Tuning an antibody Fv against an immunity 53 family protein

An acidic loop beside a partly hydrophobic helix poses an awkward chemical problem. A binder has to cover nonpolar surface while finding partners for the carboxylates and backbone groups it takes away from water. That was the site here, on an immunity 53 family protein from Cytophagales (the sequence may be just one domain of it). All structures and binding outcomes below were computed, and none is an experimental measurement.

Target: MNDQDTKNINILQWLQEWYQSQCNGDWEHQYGISINTLDNLGWDLKIDIYNTELEGLEIDYQVVEVNENDWYGFKADRYKYEAFGDPTKLETLIKKFKEIVESISISE

Starting Fv: VH: EVKLVESGGDLVKPGGSLKLSCAASGFLFDILAMSWVRQTPDKRLEWVATISADGSDTYYPDSVKGRFTISRDNAKNTLYLQIDSLKSEDTAIYFCARKLGIYAMDYWGQGTSVTVSS VL: DIVMTQSPATLSVTPGDRVSLSCRASQTVSDNLHWYQQKSHESPRLLIKFVTKLLSGIPSRFSGSGSGSDFTLSINSVEPEDVGVYYCQNRDGNGYTFGGGTKLEIK

Structure prediction before any mutation:
Amino acid sequence: MNDQDTKNINILQWLQEWYQSQCNGDWEHQYGISINTLDNLGWDLKIDIYNTELEGLEIDYQVVEVNENDWYGFKADRYKYEAFGDPTKLETLIKKFKEIVESISISE
Amino acid sequence: EVKLVESGGDLVKPGGSLKLSCAASGFLFDILAMSWVRQTPDKRLEWVATISADGSDTYYPDSVKGRFTISRDNAKNTLYLQIDSLKSEDTAIYFCARKLGIYAMDYWGQGTSVTVSS
Amino acid sequence: DIVMTQSPATLSVTPGDRVSLSCRASQTVSDNLHWYQQKSHESPRLLIKFVTKLLSGIPSRFSGSGSGSDFTLSINSVEPEDVGVYYCQNRDGNGYTFGGGTKLEIK
Repeated sequence: MNDQDTKNINILQWLQEWYQSQCNGDWEHQYGISINTLDNLGWDLKIDIYNTELEGLEIDYQVVEVNENDWYGFKADRYKYEAFGDPTKLETLIKKFKEIVESISISE
Repeated sequence: EVKLVESGGDLVKPGGSLKLSCAASGFLFDILAMSWVRQTPDKRLEWVATISADGSDTYYPDSVKGRFTISRDNAKNTLYLQIDSLKSEDTAIYFCARKLGIYAMDYWGQGTSVTVSS
Repeated sequence: DIVMTQSPATLSVTPGDRVSLSCRASQTVSDNLHWYQQKSHESPRLLIKFVTKLLSGIPSRFSGSGSGSDFTLSINSVEPEDVGVYYCQNRDGNGYTFGGGTKLEIK
């Protein structure tokens, strides 16, 4: 496996690894990740961030909308990241979370 | 790889003005609130301004309200502090700080020095 | 306005000592109490958020405790690189209040 293949892990694998990194014998018994479908077509992604590196995050709801069929939005508070999108956006919602995690967690 | 680099500090006379800048890189600048915090010669830290991620809300302590103006240009990843009607008590090192939500400042620049002297 | 009072003002120690730095708020605060370290000629660095939660990369010898209006930063075995000034900070409304700092130095 070359370095490029290692660096291009798929987004679902990344989310699994992030979840595993939060597991400490306590967090995983009260908190987690949920993915649901919306009644009016789309995705609802919720990720608990309480007691993670992201605790304290505040992002007011932001929407990226091209049209009624091409949109997503996200928000966060101290306790939770929550994102929504049209039926094609599940990967996008997870990628946005990854982008935020990587933006906040780099402190060396 | 997160970097905050302040500039624009100078020696100025009372009543003068300065505009401080802070260049940000290595993170999503436009989703985070930003603050300015100053350190006076006695090493005390004093918060002086906060601006929301989109620039729509600004906050100041009474000690600087009306004289200090925080702003940001998200297209340039740059934070600003306009300082007017400078007083001797404004002498300090001014730090640009990234906000952890509304609670704390999780990354600070190296600071830029402002000296107000007759 | 909440006033944050830190004590002692200066603490002189020998490497290996266990030390405690006090921060007292003028009124009860929730867990919105954070600690910063500032080494000589450096900017402040956030050490602990929400009383007890160490930031990534902070050595485990640091810990925070307290509730209500009385808070403590502890270092269980001081190392020479821990020299610096430590500040507590609370958010009050839309404002931010820092304590006056505790200077930690090596004898």

Residues are numbered sequentially along each chain, without an antibody numbering scheme, and binder residues are marked VH or VL. In the starting model, CDR-H3 and CDR-L2 lay against the target loop around Glu55 and Gly56, while CDR-H1 met the helix from Glu99 to Ile104. Each variant was compared with the baseline, meaning the best design up to that point.

1. VH Tyr103Arg gave a far poorer predicted binder. The CDR-H3 tyrosine had rested against target Gly56 and Arg78, but with arginine no reliable pose emerged. Although the neighbouring loop is acidic, this position faces a positive side chain, so repulsion from Arg78 is a plausible cause.

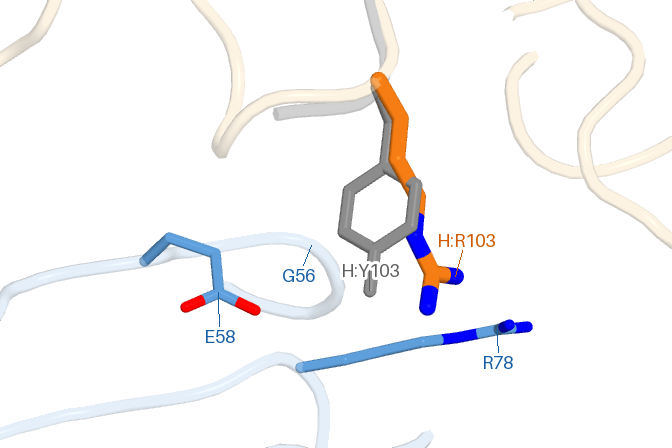
VH Tyr103Arg overlaid on the baseline pose near target Gly56, Glu58 and Arg78, with the old side chain gray, the new one orange and target residues blue. Throughout, dashed lines are the polar contacts of just the one model drawn; the description keeps to bonds found in a majority of the models.

2. With VH Leu32Phe, the modelled interface deteriorated sharply. Leucine in CDR-H1 had packed against Ile104 of the target helix, whereas the variant could not be placed with confidence. Both side chains are hydrophobic, which points to shape: a rigid ring may not fit where a branched aliphatic group did.

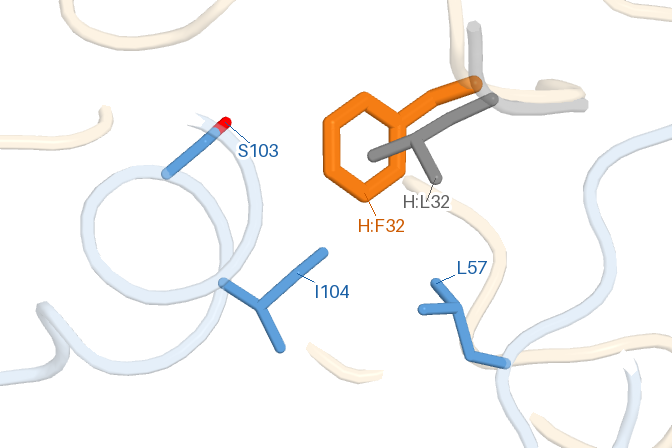
VH Leu32Phe overlaid on the baseline pose, with target Leu57, Ser103 and Ile104.

3. VH Gly101Tyr was a much poorer predicted binder. This CDR-H3 glycine had formed a backbone-to-backbone hydrogen bond with target Gly56, and the tyrosine variant had no dependable binding mode. Glycine lets two chains approach closely and permits backbone angles that other residues resist. Tyrosine may have interfered with either property.

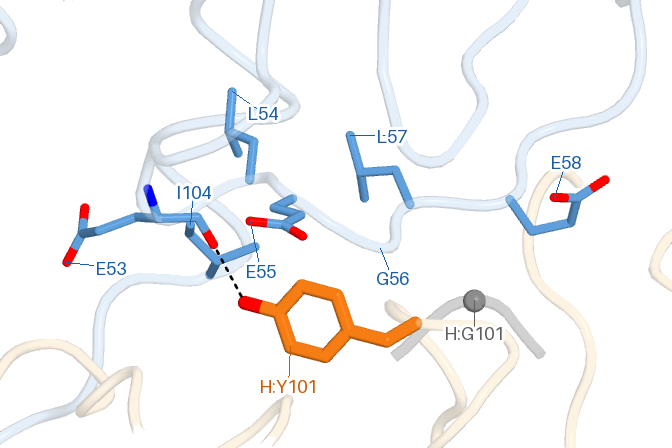
VH Gly101Tyr, with target residues Glu53 through Glu58 and Ile104.

4. The modelled interface deteriorated badly with VH Ile31Phe. The CDR-H1 isoleucine had touched target Ile59, and the position of the Fv became uncertain once it was replaced. As at VH position 32, an aromatic ring may have been too bulky or the wrong shape for an aliphatic contact.

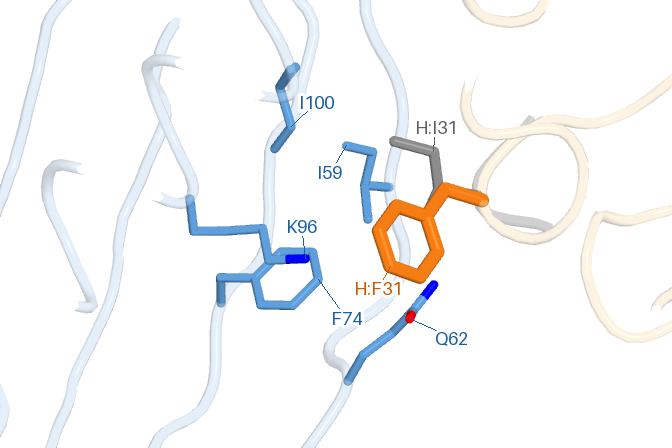
VH Ile31Phe overlaid on the baseline pose, with target Ile59, Gln62, Phe74, Lys96 and Ile100.

5. VH Gly101Arg produced a far poorer predicted binder. In place of the pose with a backbone bond to target Gly56, there was no convincing arrangement at all. The nearby glutamates evidently did not rescue a positive side chain. Since aromatic and charged replacements fared alike, the likelier requirement is glycine's small size or conformational freedom.

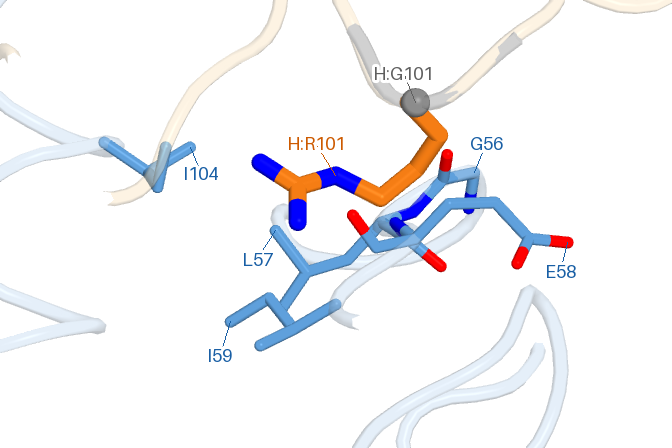
VH Gly101Arg overlaid on the baseline pose, with target Gly56, Leu57, Glu58, Ile59 and Ile104.

6. VH Ile102Lys left the modelled interface about as good as before, and it was not kept. Isoleucine in CDR-H3 had simply packed against target Glu58. Lysine retained that contact, hydrogen-bonded to Glu58 through its backbone and formed a salt bridge with target Asp60.

Nearby, VH Leu100 traded its contact with target Gly56 for packing on Leu57 and Ile104 and a backbone bond to Glu58, while VH Tyr103 lost touch with target Arg78. The losses may have offset the gains, and an exposed salt bridge often adds little because both charges were already well hydrated.

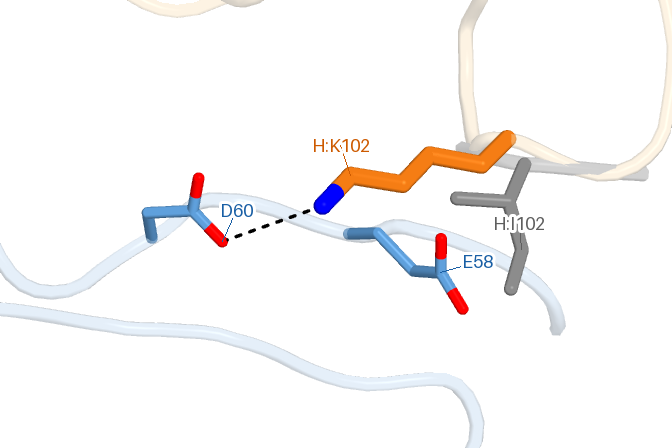
VH Ile102Lys, with target Glu58 and Asp60.

7. VH Tyr103Pro made the modelled interface deteriorate severely. The pose in which tyrosine covered target Gly56 and Arg78 gave way to no well-defined alternative. Proline removes the backbone NH and restricts backbone rotation, so it may have distorted the stretch of CDR-H3 that includes VH Gly101.

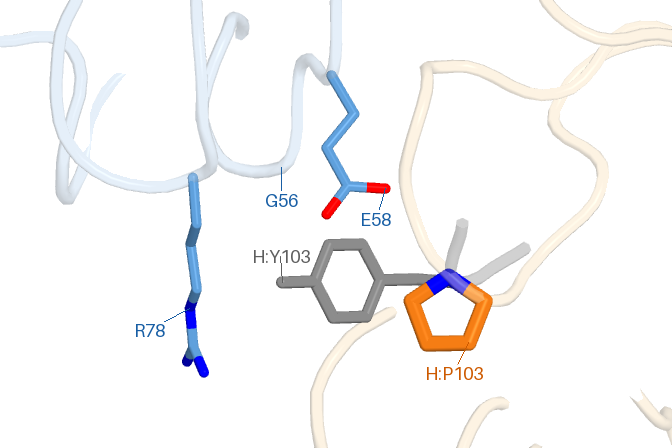
VH Tyr103Pro, with target Gly56, Glu58 and Arg78.

8. VH Ala104Phe was a better predicted binder and became the new baseline. Alanine at this CDR-H3 position had made no consistent contact with the target, but phenylalanine reached target Gly56. A glycine leaves a flat patch of backbone exposed, which is a good surface for a ring to lie on.

VH Leu100 also gained packing against target Leu57 and Ile104, plus a backbone-to-backbone hydrogen bond with Glu58. Those same contacts had appeared in variant 6 without a net benefit. This time they came with a new ring contact and no accompanying losses, which may account for the difference.

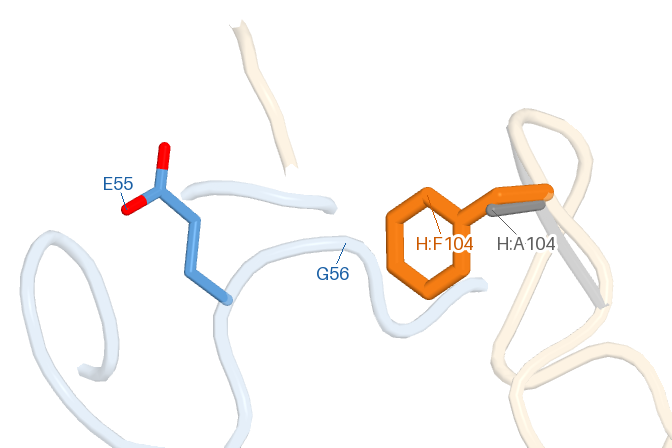
VH Ala104Phe, with target Glu55 and Gly56.

9. With VH Gly26Ala, predicted binding was essentially unchanged, so the baseline stood. Both glycine and alanine only grazed target Ser103. At this edge of CDR-H1, an extra methyl group apparently had little to bury and nothing to collide with, unlike the large side chains tried at VH Gly101.

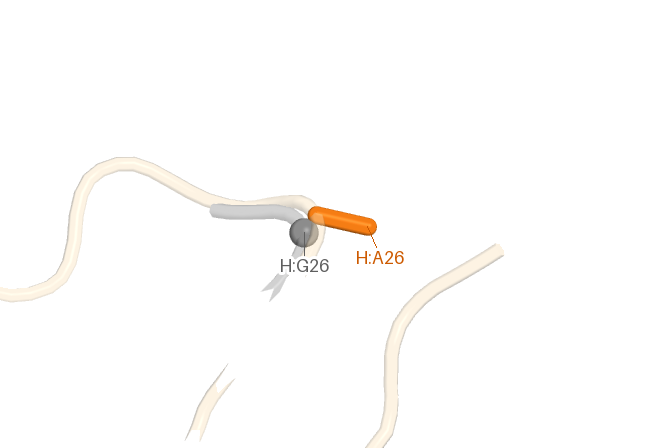
VH Gly26Ala, with no target residue close enough to be drawn.

10. VL Phe50Arg turned the baseline into a much poorer predicted binder. The CDR-L2 phenylalanine had spanned target Glu55, Gly56 and Arg78, and the variant yielded no trustworthy pose. Arginine could in principle pair with Glu55, but it would give up the phenyl ring's packing and bring positive charge toward Arg78, where VL Lys53 already sat close by. Either cost could have mattered.

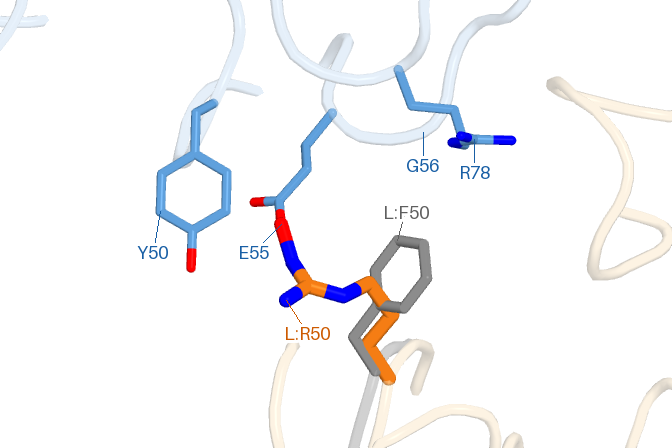
VL Phe50Arg, with target Tyr50, Glu55, Gly56 and Arg78.

11. VH Tyr103Asn was about as good a predicted binder as the baseline and was not adopted. Asparagine lost the tyrosine's packing on target Gly56 and Arg78 and merely brushed Glu58. The ring was therefore dispensable, at least with VH Phe104 now covering Gly56. This suggests that arginine and proline did harm through charge and backbone geometry, though both were tested before VH Phe104 was present.

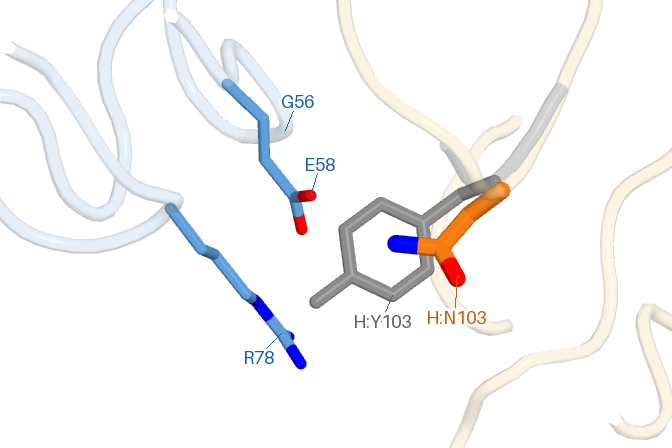
VH Tyr103Asn, with target Gly56, Glu58 and Arg78.

12. The modelled interface deteriorated greatly with VH Arg98Trp. From the base of CDR-H3, arginine had packed on target Ile104 and hydrogen-bonded to the backbone of Ser103 and Ile104. Tryptophan kept the packing but lost both bonds. VH Leu28 also lost its backbone bond to target Ser103, and VH Phe104 came away from target Gly56.

The last turn of a helix exposes carbonyl oxygens that lack their usual partners, and a guanidinium group is well suited to capping them. Hydrophobic contact alone did not seem able to replace that anchor.

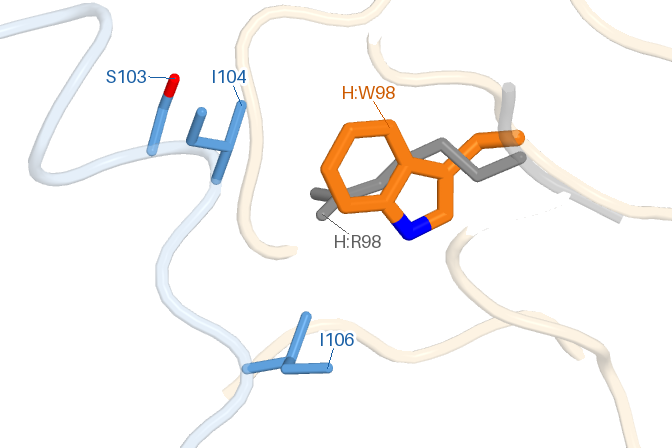
VH Arg98Trp, with target Ser103, Ile104 and Ile106.

13. With VH Ile102Thr, the modelled interface improved, and the mutation joined VH Ala104Phe in the baseline. Threonine still packed against target Glu58, as isoleucine had, and added hydrogen bonds to it from both backbone and side chain. VH Leu100 gave up its contact with target Gly56.

Threonine keeps isoleucine's beta branching while offering a hydroxyl to an acidic neighbour. Lysine had also made the backbone bond without a net gain, so the short polar side chain may be the useful feature, although the two were tested on different baselines.

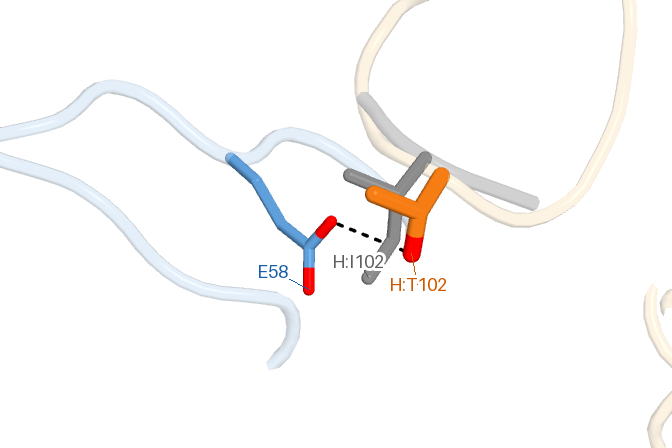
VH Ile102Thr, with target Glu58.

14. VH Asp30Tyr gave a poorer predicted binder and was dropped. The CDR-H1 aspartate had made only glancing contact with target Gln62, and tyrosine was similarly tentative with Gln62 and Lys96. These contacts do not explain the decline. Losing a negative charge in the vicinity of Lys96 is one possibility, but no salt bridge had been seen there.

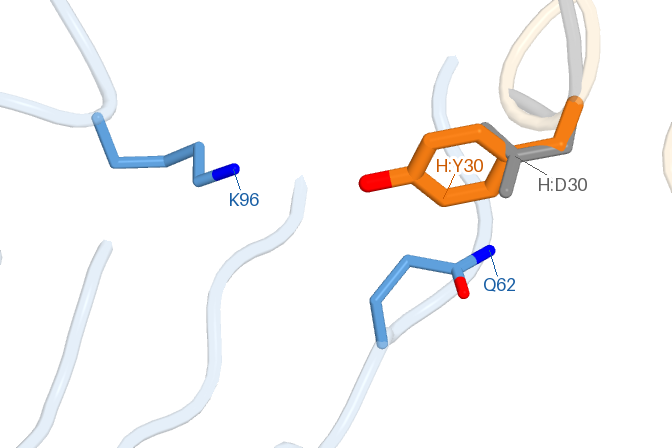
VH Asp30Tyr, with target Gln62 and Lys96.

15. VH Phe27Tyr neither improved nor worsened the modelled interface appreciably, and phenylalanine stayed. Either ring packed against target Ser103 from CDR-H1. The added hydroxyl found no partner on the target, which fits its lack of effect.

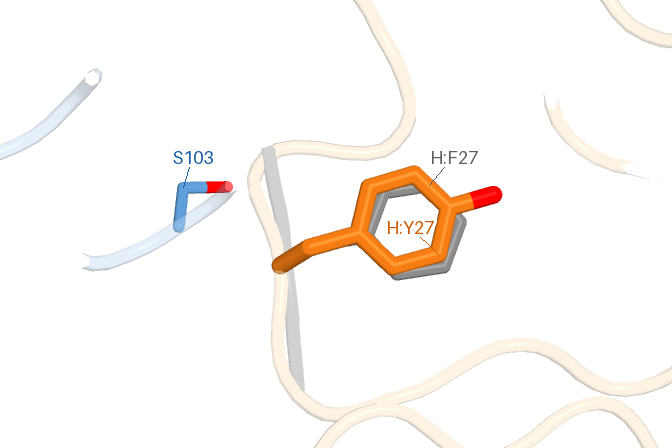
VH Phe27Tyr, with target Ser103.

16. For VL Arg91Tyr, predicted binding remained level with the baseline, and the mutation was not retained. Neither residue at this CDR-L3 position kept up any contact with the target. VH Tyr103 gained a hydrogen bond to target Glu58, but that indirect change brought no evident benefit.

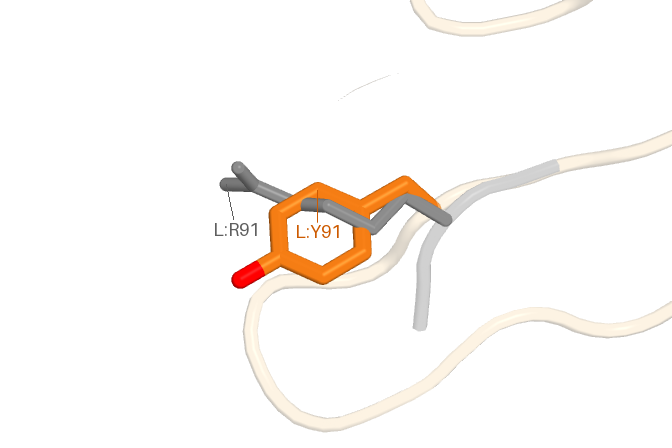
VL Arg91Tyr, with no target residue near enough to appear.

The best design overall carried VH Ile102Thr + Ala104Phe. It was a far better predicted binder than the starting Fv, although confidence in its modelled interface was only moderate.

Final Fv: VH: EVKLVESGGDLVKPGGSLKLSCAASGFLFDILAMSWVRQTPDKRLEWVATISADGSDTYYPDSVKGRFTISRDNAKNTLYLQIDSLKSEDTAIYFCARKLGTYFMDYWGQGTSVTVSS VL: DIVMTQSPATLSVTPGDRVSLSCRASQTVSDNLHWYQQKSHESPRLLIKFVTKLLSGIPSRFSGSGSGSDFTLSINSVEPEDVGVYYCQNRDGNGYTFGGGTKLEIK

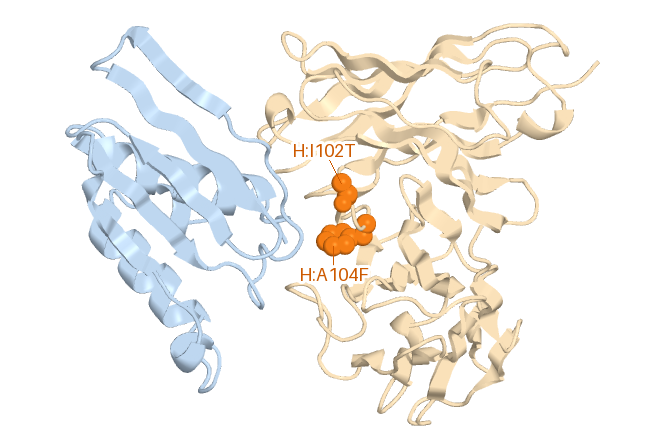
The final complex, with the target pale blue, the binder pale orange and the side chains that differ from the start as orange spheres.

For this target, the predictions favored a binder that combines backbone recognition with closely fitted packing. At the helix end, that meant arginine at VH 98 bonding to the backbone of target Ser103 and Ile104, with VH Phe27 and Leu28 packing alongside. Along the acidic loop, it meant glycine at VH 101 and leucine at VH 100 pairing with the backbone of target Gly56 and Glu58, a small hydroxyl side chain at VH 102, and phenylalanines at VH 104 and VL 50 over Gly56. VL Asp31 paired with target Arg78, VL Lys53 with Glu55, and framework VL Lys49 with the loop backbone, though none of these three was varied.

The models argued against arginine facing target Arg78, proline at VH 103, large side chains at VH 101, phenylalanine at VH 31 or 32, tryptophan at VH 98 and tyrosine at VH 30. Adding positive charge simply because the loop is acidic brought no predicted gain. The changes they favored filled unused space with a ring and gave an existing contact a well-placed hydrogen bond.